Target, a gamma-glutamylcyclotransferase from Pleosporales: MSQTPLIPPPQPGTLYFGYGSNLWLHQMAQRCPTSSYLGVARLGNYTWQINTRGYANVVPSPSTNSSSSTTTTSEPHNYSNEVYGLVYSLLPSDEQHLDINEGVPIAYVKAHLRCEFWPGTLEDRVNASEPAPESREMLVYIDHKRTSPGKPREEYVYRMNEGIRDAVALGVPEGESEPF

Starting design, a 63-residue minibinder: MKLTVNDLHKRFKNLWIQMMAVMKSGKDDEELKELWKRFQAVLKIMKKLGMENAKFFEKFFFN

Structure prediction before any mutation:
């Protein structure tokens, strides 16, 4: 037992990138009981928002607009073209539970997008200021219909803030996930 | 055999409630798969009737 046993871990199931209230580890464990946290990821060329349904969404960043801007690249704030989140493995039953909770295909649809990935464990904070050692395709739930910003639903604020707290503790940068 | 708009809304609500209950209880995955198939069948009919974007759905699907 003092030696490092070289039993390869089972291959993870579906890699799922969570950026909304499923950052809250407690909620994720309730919704997807056989899921496992795998680390932190970053989705490039997307901007995080609360949409008009009052829930988190990611929308493509307006990269063509920034290339044509008359301003000298000095955006008023950190113009975020990327979204940080947490990565989970899902068994098929977890994915089915998630599809139902996400209201597929009415509320959200499923996409597979490439994310920069910092593998990690619940015991160790990742260092997302370092370059990501991996790039992986991940399941992402996206709302293509409600892409305008809105206000969060009252009950969602609590869950989203709990998720942000968990994500920051695991290594998601604080400035990217401000509480409400 | 006759399906009304109200009948489709009732079937949608009943299936949604059943799926939520099965998920919360940790019950048999096979029951959930069957409910999901029936739910998708109702959704296909509702989509054909132009009901997919109705405000009706706003009361469901908590993220």
């Amino acid at each position: 037992m003092s030696q490092t046993p070289l039993i390869p871990p089972p291959q993870p199931g579906t890699l799922y990138f969570g950026y909304g209230s499923n950052l809250w580890l407690h909620q994720m464990a309730q919704r997807c009981p056989t899921s496992s946290y795998l680390g932190v990821a970053r989705l490039g060329n997307y901007t995080w928002q609360i949409n008009t349904r009052g829930y988190a969404n990611v929308v493509p960043s307006p990269s063509t607009n920034s290339s044509s801007s008359t301003t000298t690249t000095s955006e008023p704030h950190n113009y975020s073209n990327e979204v940080y989140g947490l990565v989970y493995s899902l068994l098929p039953s977890d994915e089915q539970h998630l599809d139902i909770n996400e209201g597929v295909p009415i509320a959200y649809v499923k996409a597979h997008l490439r994310c920069e990935f910092w593998p990690g464990t619940l015991e160790d904070r990742v260092n997302a200021s370092e370059p990501a050692p991996e790039s992986r395709e991940m399941l992402v739930y996206i709302d293509h219909k409600r892409t305008s910003p809105g206000k969060p639903r009252e009950e969602y604020v609590y869950r989203m803030n709990e998720g942000i707290r968990d994500a920051v503790a695991l290594g998601v940068p604080e400035g990217e996930s401000e509480p409400f | 055999m006759k399906l009304t708009v109200n009948d489709l809304h009732k079937r949608f609500k009943n299936l949604w409630i059943q799926m939520m209950a099965v998920m919360k209880s940790g019950k048999d995955d096979e029951e959930l798969k069957e409910l999901w198939k029936r739910f998708q069948a109702v959704l296909k009919i509702m989509k054909k009737l132009g009901m997919e974007n109705a405000k009706f759905f706003e009361k469901f699907f908590f993220n």

The site comprised a target helix bearing Q96, H97 and I100, the following loop from G103 to Y108, and a nearby group of aromatic and polar residues including Y19, R31, R53, Y55 and R159. The binder's first two helices lay against target I100, its second and third met I106, and its C-terminal tail reached the aromatic and polar group. All structures and outcomes were computed rather than measured, so statements about binding rest on how predicted interfaces were rated. Each variant carried replacements in the binder and was compared with the running best, initially the starting design.

The variant F12Y+L32D+F62V ranked worse. Binder F12 had grazed target I106, L32 had rested against Q96 and I100, and the backbone of F62 had hydrogen-bonded to R31. The variant could not be placed reliably on the target. A carboxylate beside I100 was a plausible liability, although the three effects could not be separated.

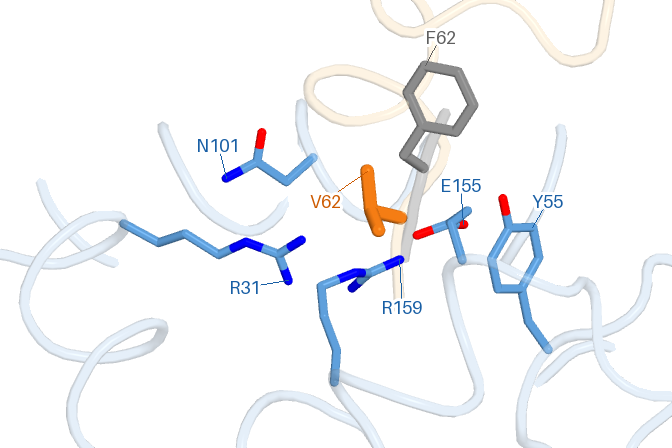
F62V with target R31, Y55, N101, E155 and R159; close-ups show the old side chain in gray, the new one in orange and target residues in blue. Each close-up shows one of several predicted models, with close polar atoms joined by dashes; the text counts only contacts that most of the models share.

F61A+F62Y left the ranking about level. Binder F61 had covered target G103, I106 and A107 and made a backbone hydrogen bond to R53, whereas alanine only brushed Y55. Y62 gave up the backbone bond to target R31 and settled against E102, G103 and A107. One ring apparently took over part of the other's role, and the starting design was retained.

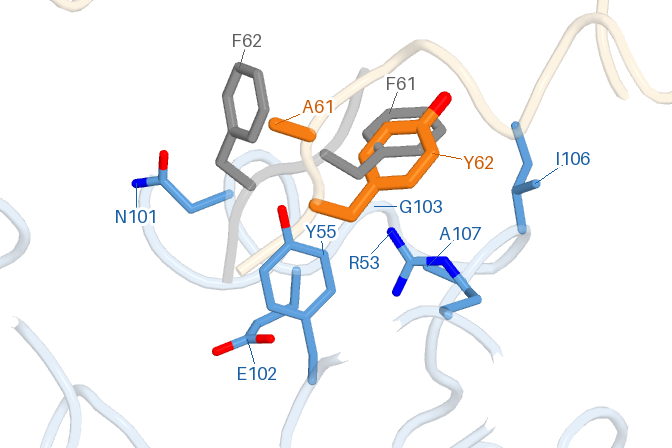
F62Y and F61A with target R53, Y55, E102, G103, I106 and A107.

W36F+F61P+N63I also ranked about the same and was set aside. Binder F36 met target I100 as tryptophan had, while P61 made only glancing contact with Y55 and R153. I63 stayed against target Y55 and formed backbone bonds with R31 and N101, but could not reproduce the asparagine's side-chain hydrogen bonds to E102 and Y108. Gains and losses may have cancelled.

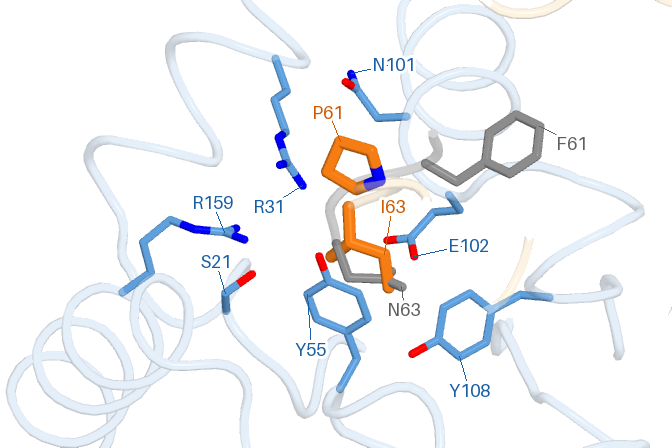
N63I and F61P with target S21, R31, Y55, E102, Y108 and R159.

The calculation disfavored W16R+L43M+N53L. Binder W16 and L43 had supplied nonpolar contact with target I100 and I106, respectively, while N53 had scarcely reached K145. Charged arginine may have suited I100 poorly, but no dependable binding geometry emerged to support that explanation.

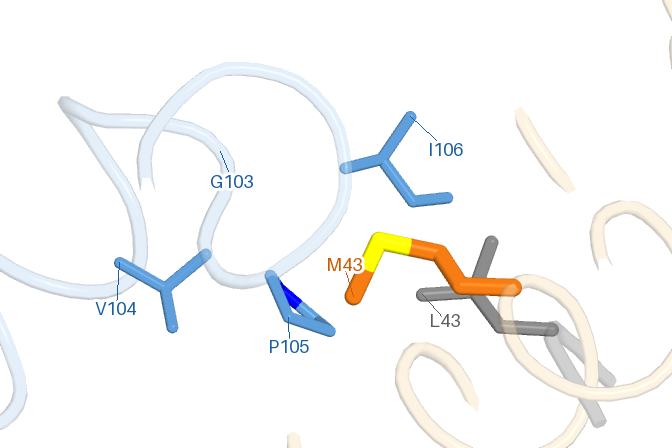
L43M with target G103, V104, P105 and I106.

M19G+L32I ranked worse, and its position on the target was uncertain. Both original residues had touched target I100, with binder L32 also reaching Q96. Glycine removed a nonpolar side chain and tends to destabilize helices, while isoleucine branches closer to the backbone than leucine. Either change could have loosened the fit around I100.

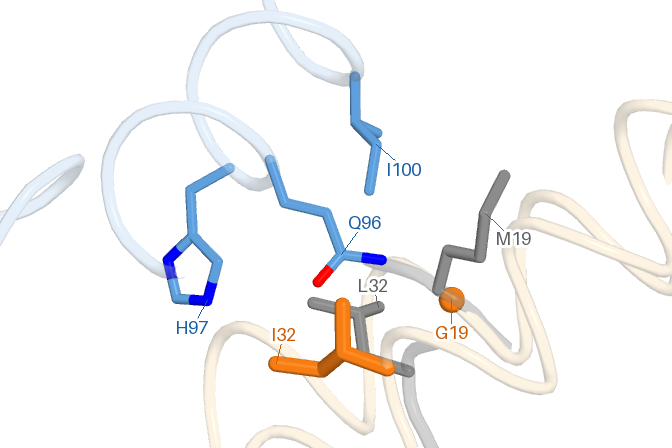
L32I and M19G, laid onto the earlier design's pose, with target Q96, H97 and I100.

W36T+N63V ranked about level with the running best and was not kept. It removed the binder's large ring beside target I100 and the terminal amide that had bonded to E102 and Y108. The contacts did not explain why these losses cost so little, and the variant's uncertain placement made it weak evidence that either residue was dispensable.

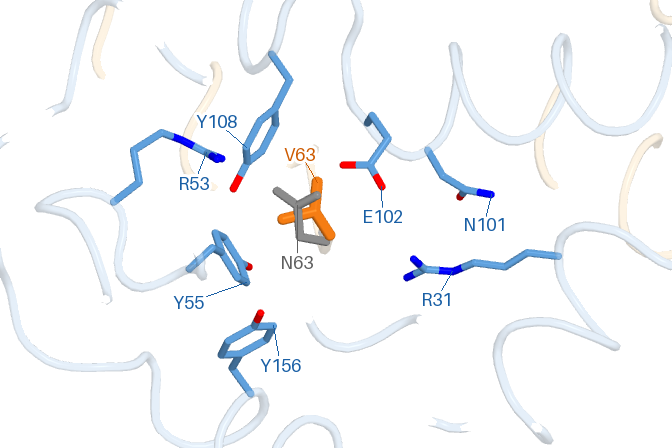
N63V with target R31, Y55, N101, E102, Y108 and Y156.

F61P alone ranked better and became the running best. Proline gave up the ring's contacts with target G103, I106 and A107, only skimming R53, Y55 and R153. Around it, however, the backbones of binder K59 and F60 gained hydrogen bonds to target R153 and R53, and the N63 side chain gained one to S21. Binder F62 now occupied the patch that F61 had left. Proline restricts backbone rotation and probably helped arrange the tail, although this benefit had not been evident alongside W36F+N63I.

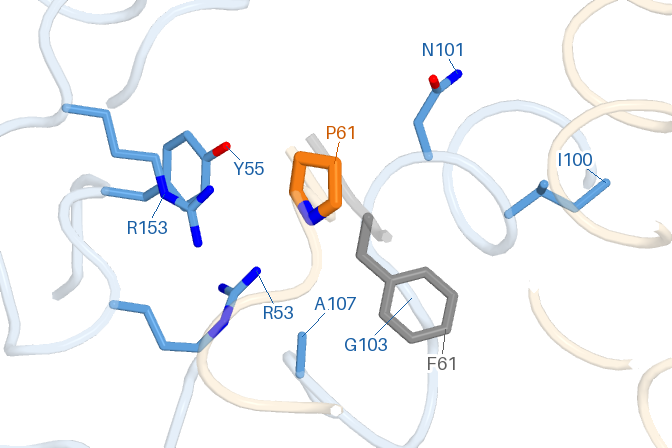
F61P with target R53, Y55, G103, A107 and R153.

P61A+F62L was disfavored and yielded no trustworthy model of the complex. Binder P61 had made little direct contact, but F62 had lain across target E102, G103, I106 and A107, with its backbone bonded to R53. Alanine had been tolerated earlier next to Y62, suggesting that the tail suffered from losing the proline's constraint and the neighboring ring together.

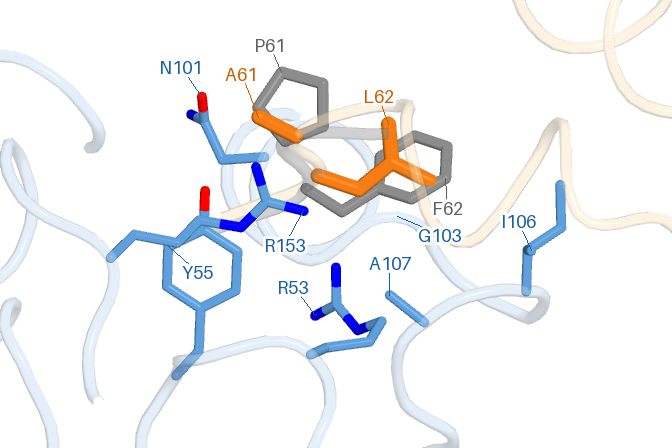
F62L and P61A with target R53, Y55, G103, I106 and A107.

The single replacement E58I ranked far worse. Binder E58, in the third helix, had hydrogen-bonded to target R153 through its backbone, and the variant had no well-defined placement. Because isoleucine has the same backbone groups, that contact alone did not explain the drop. A branched side chain may have disturbed the helix leading into the tail, or the negative charge may have been useful near the target's arginines.

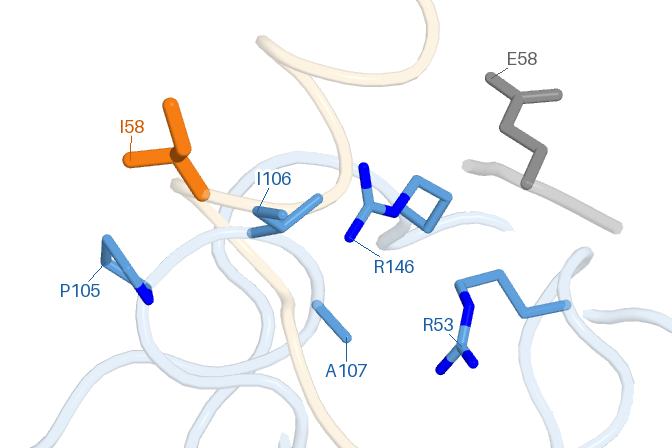
E58I, laid onto the earlier design's pose, with target R53, P105, I106, A107 and R146.

With L43K, the design ranked worse. Leucine on the binder's second helix had pressed against target I106, whereas lysine made only marginal contact with V104 and P105. This nonpolar stretch of loop offered no negative charge to pair with the lysine, so the loss of hydrophobic contact was the likely cause.

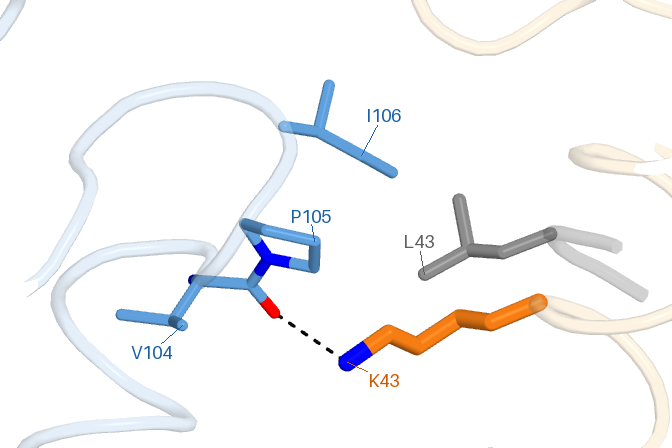
L43K with target V104, P105 and I106.

W16Y+A54D+N63R ranked far better, and all three replacements were carried forward. Binder W16 had only grazed target I100, and neither Y16 nor either residue at position 54 held a stable contact. N63 had touched target Y55 and Y156 and hydrogen-bonded to S21 and R159. R63 extended among target Y19, Y55, Y108 and Y156, formed a salt bridge with E102, and hydrogen-bonded to Y19, Y108 and the backbone of A56. Its own backbone bonded to target S21, R31, N101 and R159.

A long, positively charged side chain suited this tyrosine-lined pocket with its acidic residue, making arginine the likeliest contributor, though it was not tested alone. Elsewhere, binder Q40 gained a hydrogen bond to the backbone of target V104, while F12 lost contact with I106 and K59 with R153.

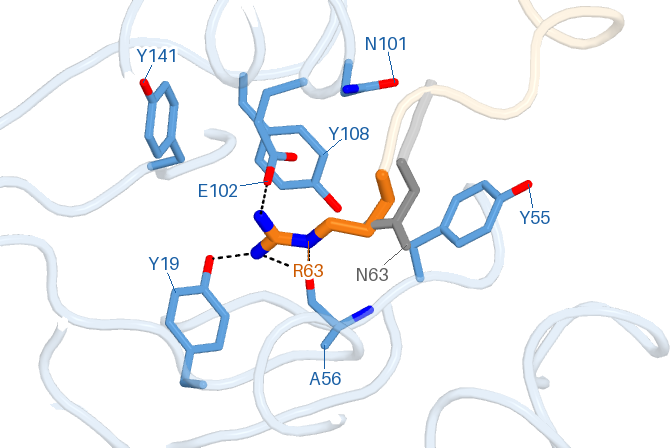
N63R with target Y19, Y55, A56, E102, Y108 and Y141.

The calculation strongly disfavored P61L+R63H. Binder H63 still touched target Y55 and Y108 and hydrogen-bonded to E102, but the shorter, mostly neutral side chain lacked the salt bridge and the links to Y19 and A56. Unlike proline, L61 lay against target I106 and A107 and bonded to R53 through its backbone, while binder F60 and F62 lost their own bonds to R53. Both the rearranged tail and the less completely filled pocket could have contributed.

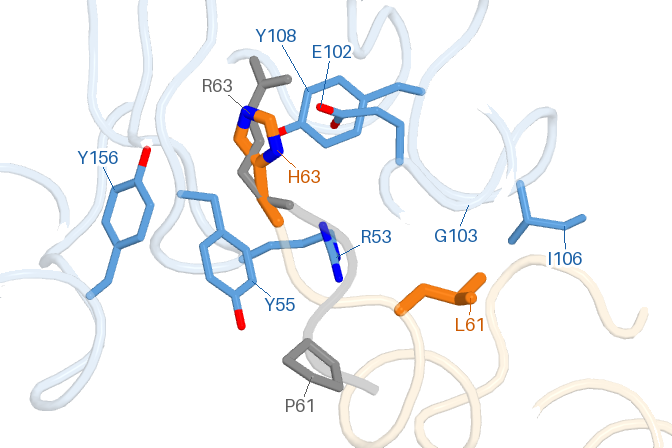
R63H and P61L with target R53, Y55, E102, I106, Y108 and Y156.

M23L+W36F+F62D likewise ranked far worse, with no credible placement. Binder M23 had contacted target H97 and I100, W36 had spanned Q96, D99, I100 and V104, and F62 had covered E102, G103 and A107. Aspartate in place of that ring might have been repelled by target E102. W36F had appeared earlier in a level variant, but its cost could have differed in this background.

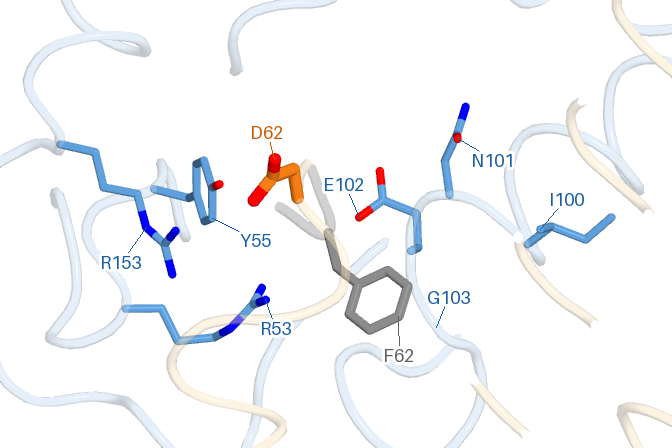
F62D with target R53, Y55, N101, E102 and G103.

K10A+E52W was favored by the calculation and became the running best. Neither lysine nor alanine at binder position 10 engaged the target consistently. In the loop before the third helix, E52 had formed a salt bridge with target K145, whereas W52 lay against I106. Binder F12 and F39 also gained contact with I106, and D54 paired with target R146. Fuller burial of I106, with a new salt bridge offsetting the old, was a reasonable explanation, although an indirect effect of K10A remained possible.

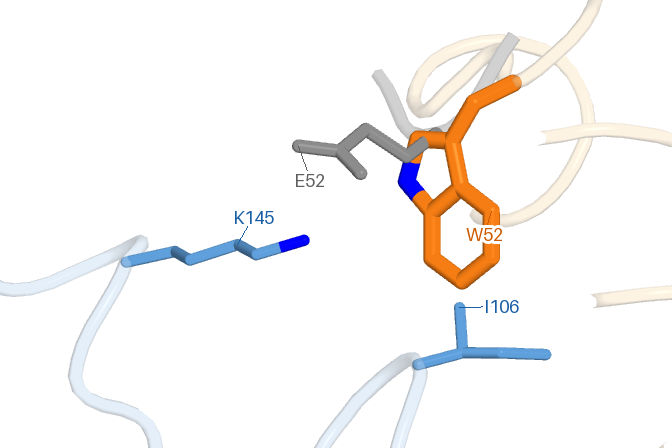
E52W with target I106 and K145.

K27F made no appreciable difference to the ranking and was not adopted. The lysine, in a binder loop, had no lasting target contact, while phenylalanine reached target R31, P33 and H97. Binder D29 gained a hydrogen bond to target H97, and E58 gained contact with R53 and a salt bridge with R146. However, binder W36 lost target Q96, F39 lost I106, and R63 lost its backbone bond to S21, so contact appeared to have been redistributed without net benefit.

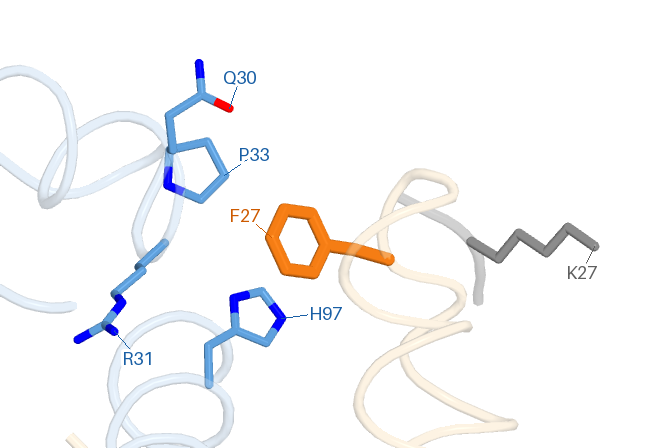
K27F with target Q30, R31, P33 and H97.

The best design overall carried K10A+W16Y+E52W+A54D+F61P+N63R. It ranked far better than the starting design, and its interface was predicted with confidence.

Final sequence: MKLTVNDLHARFKNLYIQMMAVMKSGKDDEELKELWKRFQAVLKIMKKLGMWNDKFFEKFPFR

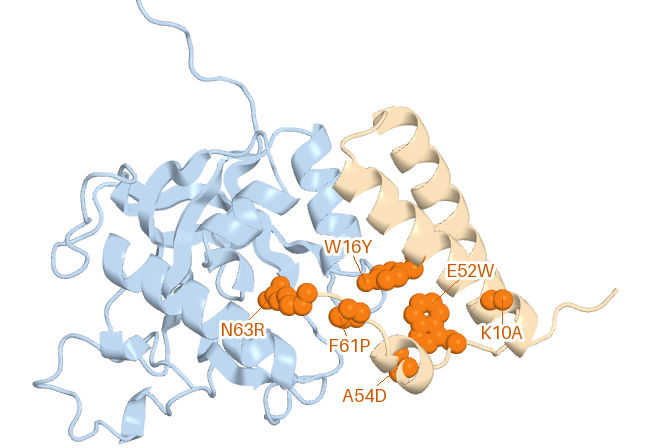
The final complex, with the target in pale blue, the binder in pale orange and side chains that differ from the start as orange spheres.

The predictions favored a binder that covered two hydrophobic target residues and filled the neighboring pocket. Target I100 was met by the nonpolar side chains of binder M19, M23, L32 and W36, and target I106 by F12, F39, L43, W52, F57 and F62. The favored tail had proline at 61, an aromatic ring at 62, and arginine at 63 reaching target E102 among the tyrosines. Hydrogen bonds from the tail's backbone and from binder Q40, together with a salt bridge from binder D54 to target R146, completed the interface.

The clearest replacements to avoid were lysine at binder position 43 and isoleucine at 58, each disfavored on its own. Evidence from combined replacements also argued, less directly, against charge or glycine facing target I100, a nonaromatic residue at binder position 62, and exchanging P61 and R63 for leucine and histidine.